Engineer: How does a binder cover exposed hydrophobic side chains while satisfying the charged groups around them? That is the problem at this largely helical site on a DUF309 domain-containing protein from Allobacillus.

The target is: MYPKQFLEYLYEFHYTRDYFECHEVLEDFWKNKTEMKRDSVWTGLIQLAVSLYHYRRGNMVGAKKLIDRCNEKLMEHPDELDCLGLSNRELLTLVSDLQYNIDANVPYKSVDLPIASEKLKEKLQHFAIQKNEHTEYAYQVTDERVIHRHLKEFRNDH

The starting minibinder, of 74 residues, is: MRTLAELLREAGYGGDRLEPDPDPEFLIERAERRGQPELAAALAAQQPRVRAAFEELEDQEEPTWRQVRELLER

Computed backbone of the complex, before any changes:
Amino acid sequence: MYPKQFLEYLYEFHYTRDYFECHEVLEDFWKNKTEMKRDSVWTGLIQLAVSLYHYRRGNMVGAKKLIDRCNEKLMEHPDELDCLGLSNRELLTLVSDLQYNIDANVPYKSVDLPIASEKLKEKLQHFAIQKNEHTEYAYQVTDERVIHRHLKEFRNDH
Amino acid sequence: MRTLAELLREAGYGGDRLEPDPDPEFLIERAERRGQPELAAALAAQQPRVRAAFEELEDQEEPTWRQVRELLER
Repeated sequence: MYPKQFLEYLYEFHYTRDYFECHEVLEDFWKNKTEMKRDSVWTGLIQLAVSLYHYRRGNMVGAKKLIDRCNEKLMEHPDELDCLGLSNRELLTLVSDLQYNIDANVPYKSVDLPIASEKLKEKLQHFAIQKNEHTEYAYQVTDERVIHRHLKEFRNDH
Repeated sequence: MRTLAELLREAGYGGDRLEPDPDPEFLIERAERRGQPELAAALAAQQPRVRAAFEELEDQEEPTWRQVRELLER
């Protein structure tokens, strides 16, 4: 039930950290496969990728602008986030943490989207193996444990 | 000598809808990944003008790349 482009977004987000490609894949999907509503869950997910793109490059002004817009979009679409297999509550917490860290000039480190659906986790894993034989997320394990401490319950439902 | 507006048109930024959060840095990287170094250089040299054009259109319901190119011709 998940669009291939959403799986591609999740793949790039987690397995390559290529936020440029996250933006390209989902923006193309938004333009060609949706009603192109500027206020949608899709534009919020695109804004998240753009924020992280700027954050990693040290453009804190651009990172903040986009994470604030991301927050606005995702707060308006919590049920759609759940339907996509994400935890809306944990995603909004993640975005709030990013807003705070960007404001405080905390150096960039990778984050993981809170995938709540076991079916989505399985599809993503299979997609990653098929695409490039990747079996693990691309980021430092220490950073993951610091960022996602409050999510341990959800990470153990495999 | 081609202007930035002409380079954008030739690269496919014609009359289509402008994306929600247009960004000169993404345009530059896209041009680089697509092997369009003249466009990438023109965008990099004129980032403030491009940002100003995007900001002027920011509150419109359905802004277009034609409007961006027209602002860049001023």

Analyst: Every structure and effect on binding here comes from computation rather than measurement. Each trial mutates the best binder so far, the reference, and is compared with it.

Engineer: The binder's loop residue Asp23 hydrogen-bonds to target His54. What does D23Y do?

Analyst: It is predicted to weaken binding greatly. Tyrosine rests against target His54, Gly62 and Leu66, but neither it nor binder Glu25 hydrogen-bonds to His54. The added packing probably cannot repay those polar losses.

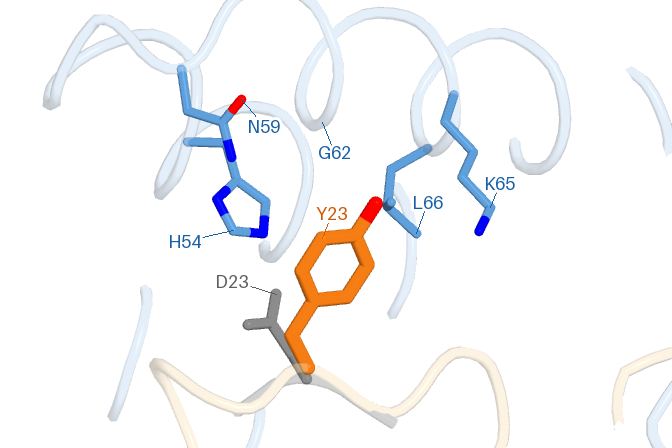
D23Y beside target His54, Gly62 and Leu66, with the old side chain gray, the new one orange and target residues blue. Here and below, any dashes link polar atoms that lie close in one sampled model; only those that persist from model to model count as bonds in the text.

Engineer: And D23H, replacing the same partner of target His54?

Analyst: That variant is also predicted to bind far more weakly. The new ring touches His54 without a hydrogen bond, suggesting that a small, charged acceptor suits this spot better than either ring.

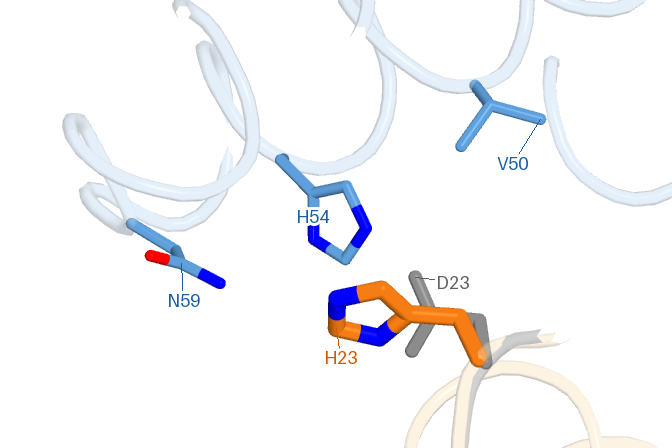
D23H with target Val50, His54 and Asn59.

Engineer: Binder Leu18, in the same loop, hydrogen-bonds to target Arg38 through its backbone. What about L18D?

Analyst: It is predicted to be very harmful. Aspartate only grazes target Met36 and Arg38, and binder Glu19 also loses its backbone bond to Arg38. Leucine may help hold the loop in the shape these bonds require.

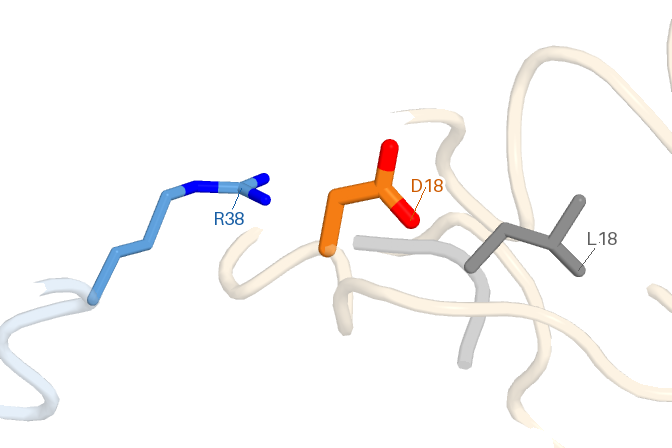
L18D with target Arg38.

Engineer: In binder helix 2, Glu29 contacts target Phe20, Tyr53 and Arg57, while Arg30 meets target Phe20 and Glu24. How do E29A and R30K fare together?

Analyst: They are predicted to weaken binding sharply. The binder shifts, Ala29 lacks the bonds to target Tyr53 and Arg57, and Lys30 leaves Phe20, pairing with target Glu24, Glu27 and Asp28. Hydrogen bonds to target His54 disappear too. The new salt bridges apparently cannot compensate, though neither mutation can be blamed alone.

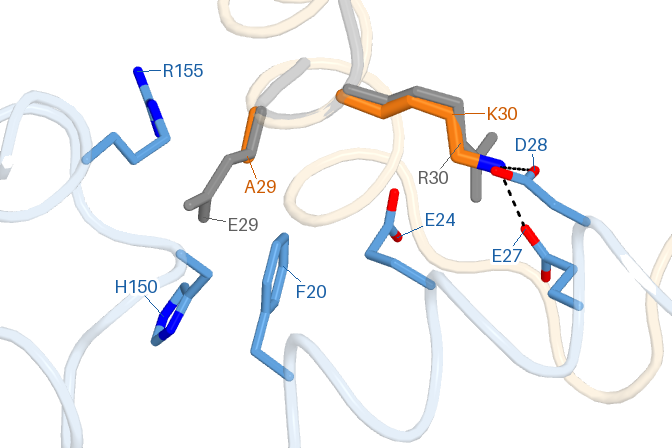
E29A and R30K with target Phe20, Glu24, Glu27, Asp28 and Arg155.

Engineer: The binder's loop residue Asp21 hydrogen-bonds to target Gln47, touches Leu66 and forms a salt bridge with Arg69. What follows from D21K?

Analyst: Predicted binding is far weaker. The variant cannot be placed reliably, so its contacts are unknown. Repulsion between lysine and target Arg69 is a plausible cause.

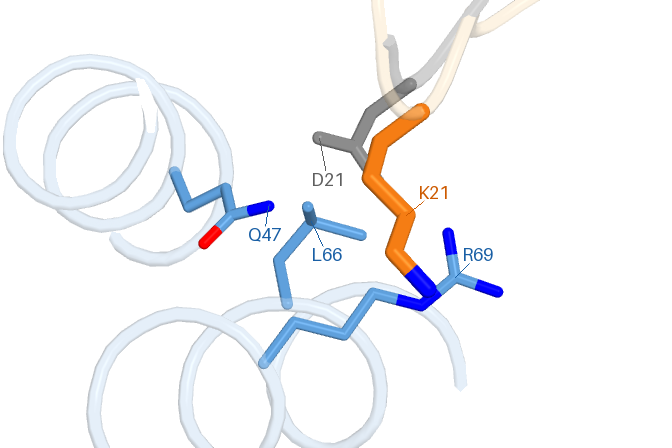
D21K laid onto the reference pose, with target Gln47, Leu66 and Arg69.

Engineer: Binder Glu19 lies against the like-charged target Glu27, and its backbone bonds to target Arg38. What does E19Y do?

Analyst: It is predicted to be harmful. Tyrosine lies along target Glu27, Trp30 and Lys31, but the backbone bond goes, as does binder Glu29's salt bridge to target Arg57. These losses may outweigh the relief from repulsion.

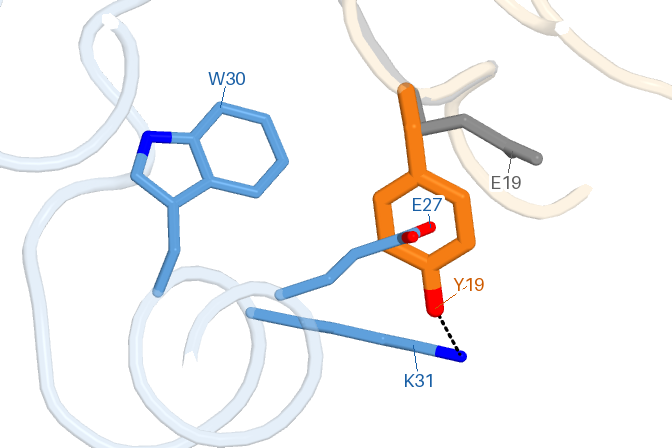
E19Y with target Glu27, Trp30 and Lys31.

Engineer: Binder Arg17, also in the loop, rests on target Met36. What if R17D accompanies E19F, at the position beside target Glu27?

Analyst: The pair is predicted to bind much more weakly. Asp17 pairs with target Lys31, but Phe19 hardly reaches the target, and in the shifted pose binder Asp21 leaves target Gln47 and Leu66. The combination seems to unseat the loop.

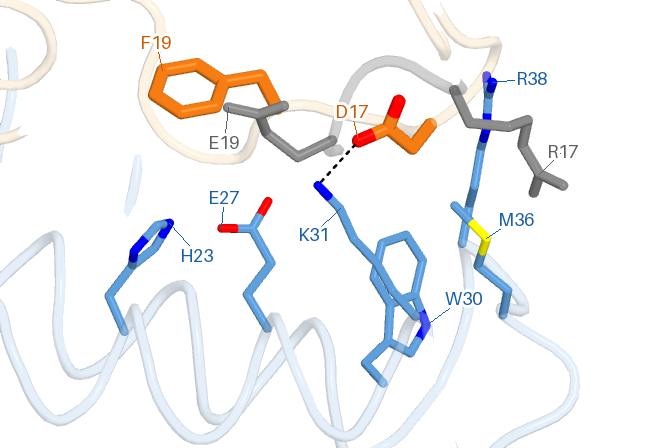
R17D and E19F with target His23, Glu27, Lys31 and Met36.

Engineer: Phe26, in binder helix 2, sits against target Phe20, His23, Val50 and Tyr53. What about F26M?

Analyst: It is predicted to strengthen binding, and this variant becomes the reference. Methionine touches target Phe20, His23 and Tyr53. Binder Arg30 gains a salt bridge to target Glu27, while binder Glu29 loses its bridge to Arg57. A flexible hydrophobic chain may let the helix settle better.

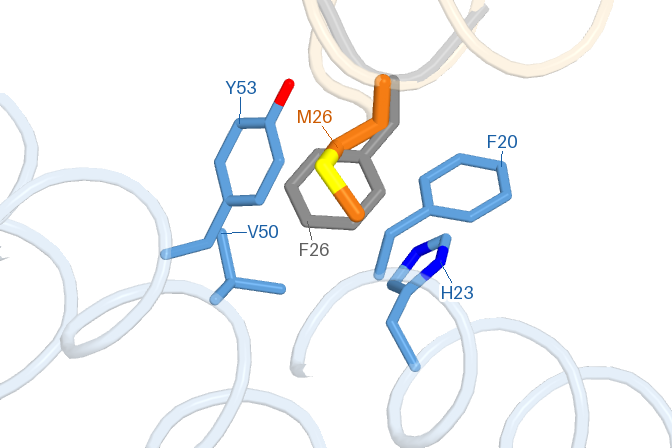
F26M with target Phe20, His23, Val50 and Tyr53.

Engineer: In this reference, binder Glu19 also pairs with target Lys31, which Trp65 in binder helix 4 just brushes. How do E19L and W65Q fare?

Analyst: Together they are predicted to be very harmful. Leu19 keeps the backbone bond to target Arg38 but loses the Glu27 and Lys31 contacts, and Gln65 has no lasting partner. The missing salt bridge may matter, but so might tryptophan's role within the binder.

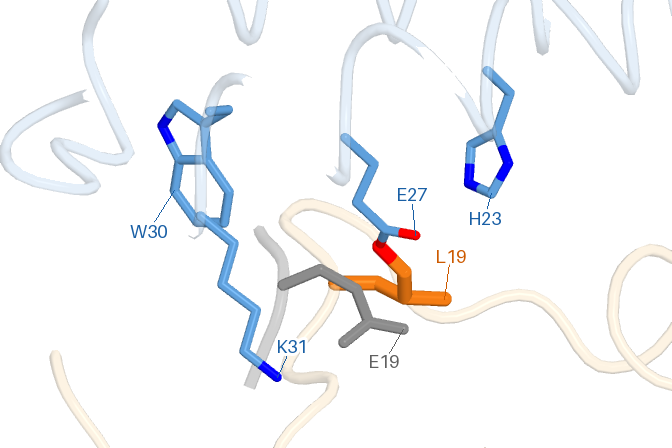
E19L with target Glu27, Trp30 and Lys31.

Engineer: Binder Arg30 now lies on target Phe20 and pairs with Glu24 and Glu27. What does R30Q do?

Analyst: It is predicted to weaken binding. Glutamine still touches Phe20 and hydrogen-bonds to Glu24, but the salt bridges are gone. This acidic patch probably prefers a positive partner.

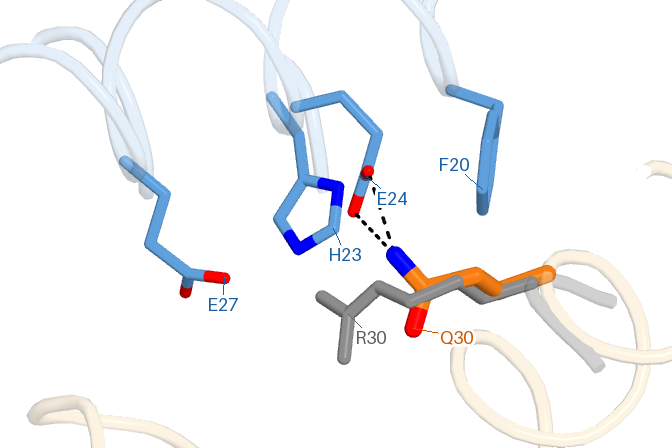
R30Q with target Phe20, Glu24 and Glu27.

Engineer: Binder Asp21 still meets target Gln47, Leu66 and Arg69, while Arg66 in binder helix 4 has no persistent target contact. What about D21Q with R66A?

Analyst: This variant is predicted to bind more tightly, so both mutations join F26M in the reference. Gln21 hydrogen-bonds to target Gln47 and Arg69 and still touches Leu66, while Ala66 remains unengaged. Binder Asp23 gains contact with target Val50, and binder Glu55 pairs with target Lys65. Glutamine's longer reach may improve the seating, but the mutations' contributions cannot be separated.

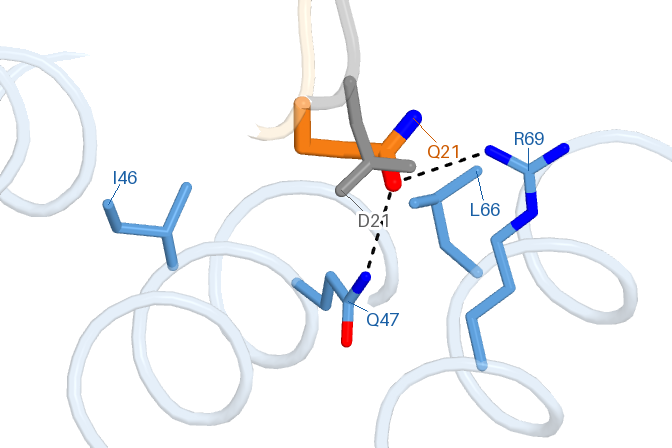
D21Q with target Gln47, Leu66 and Arg69.

Engineer: Binder Glu25 hydrogen-bonds to target His54, and Met26 now covers target Phe20, His23, Val50 and Tyr53. What do E25D and M26I do?

Analyst: They are predicted to weaken binding greatly. Asp25 touches His54 without the hydrogen bond, while Ile26 keeps methionine's partners. The shorter acid, isoleucine's branched shape or both could be responsible.

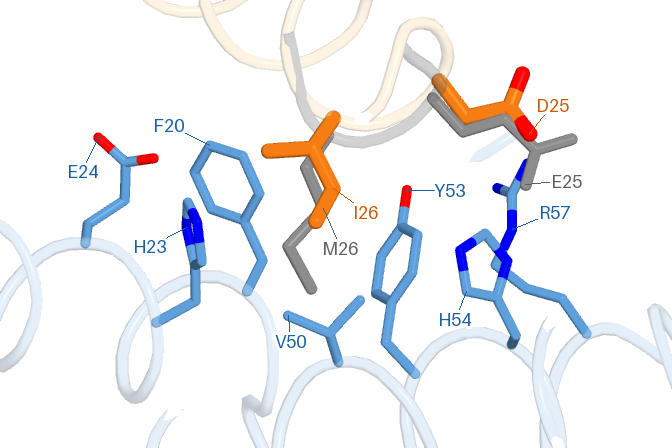
E25D and M26I with target Phe20, His23, Val50, Tyr53 and His54.

Engineer: And M26S alone, on that same patch around target Phe20 and Tyr53?

Analyst: Much weaker binding is predicted, with no dependable placement of the binder. Serine is probably too small and polar to cover this surface.

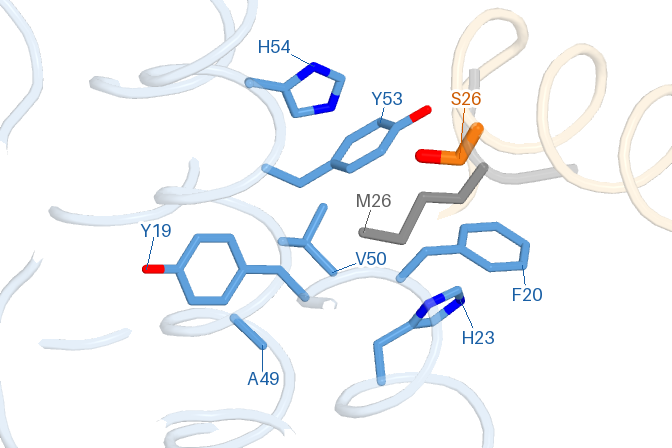
M26S with target Phe20, His23, Val50 and Tyr53.

Engineer: Binder Arg17 now bonds through its backbone to target Lys31 and hydrogen-bonds to the backbone of target Met36, close to the positive Arg38. What does R17D do by itself?

Analyst: It is predicted to be very harmful. Aspartate only skims Lys31 and Met36, and binder Asp16 loses its salt bridge to Lys31. Arginine's contacts seem worth the nearby like charge.

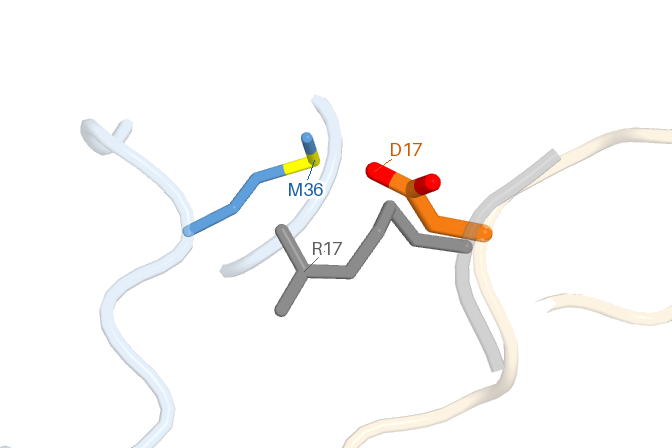
R17D with target Met36.

Engineer: Binder Glu29 touches target Phe20 and hydrogen-bonds to Tyr53. What about E29W?

Analyst: The variant is predicted to bind far more weakly. Tryptophan keeps Phe20 but trades Tyr53 for target Arg149, His150, Leu151 and Arg155. Binder Arg17 and Gln21 lose their hydrogen bonds to target Lys31 and Gln47, respectively. The bulky ring may gain its contacts by disturbing more useful ones.

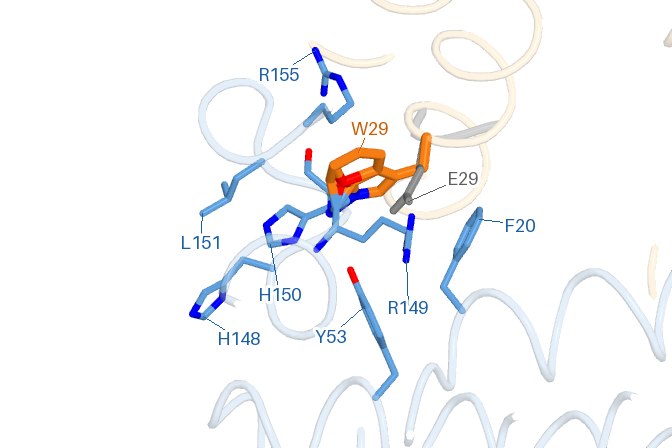
E29W with target Phe20, Tyr53, Arg149, His150, Leu151 and Arg155.

Engineer: Glu58 in binder helix 3 pairs with target Arg69, and the binder's loop residue Gln60 scarcely meets target Arg38. How do E58D and Q60K fare?

Analyst: They are predicted to be harmless but bring no clear gain, so the reference stays. Asp58 keeps the salt bridge and Lys60 remains marginal, which probably explains the similar result.

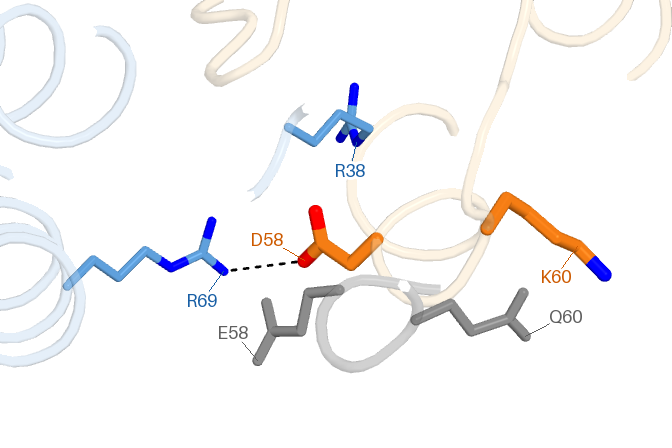
E58D and Q60K with target Arg38 and Arg69.

Engineer: Which design is best overall?

Analyst: The one carrying F26M, D21Q and R66A, which has a confidently modelled interface and is predicted to bind far more tightly than the start.

Its sequence is: MRTLAELLREAGYGGDRLEPQPDPEMLIERAERRGQPELAAALAAQQPRVRAAFEELEDQEEPTWAQVRELLER

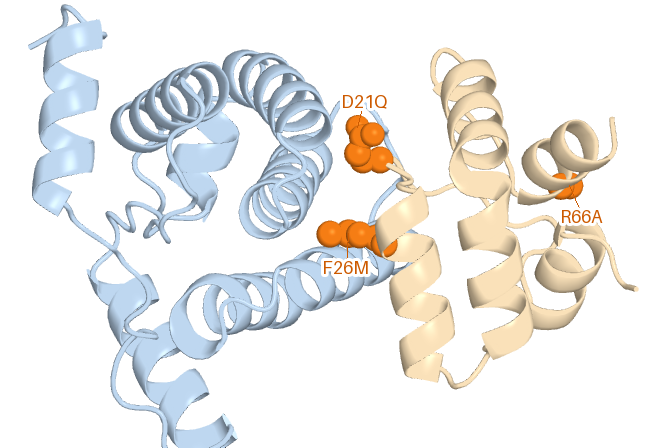
The final complex, with the target pale blue, the binder pale orange and the side chains changed by D21Q, F26M and R66A as orange spheres.

Engineer: What does this target want from a binder?

Analyst: The predictions favor an interface carried by a loop and helix 2. In the binder's loop, they favor Arg17, Leu18 and Glu19 along target Lys31, Met36 and Arg38, with backbone bonds intact. Binder position 21 suits a hydrogen-bonding partner for target Gln47 and Arg69, with glutamine preferred when accompanied by R66A. Binder Asp23 and Glu25 supply acceptors for target His54.

Further along helix 2, they favor flexible, hydrophobic Met26 on the patch around target Phe20, Glu29 against target Tyr53, and positive Arg30 facing target Glu24 and Glu27. They argue against aspartate at binder position 17 or 18, rings at 19 or 23, lysine at 21, serine at 26 and tryptophan at 29. Extra packing is generally not predicted to help here when it costs existing hydrogen bonds.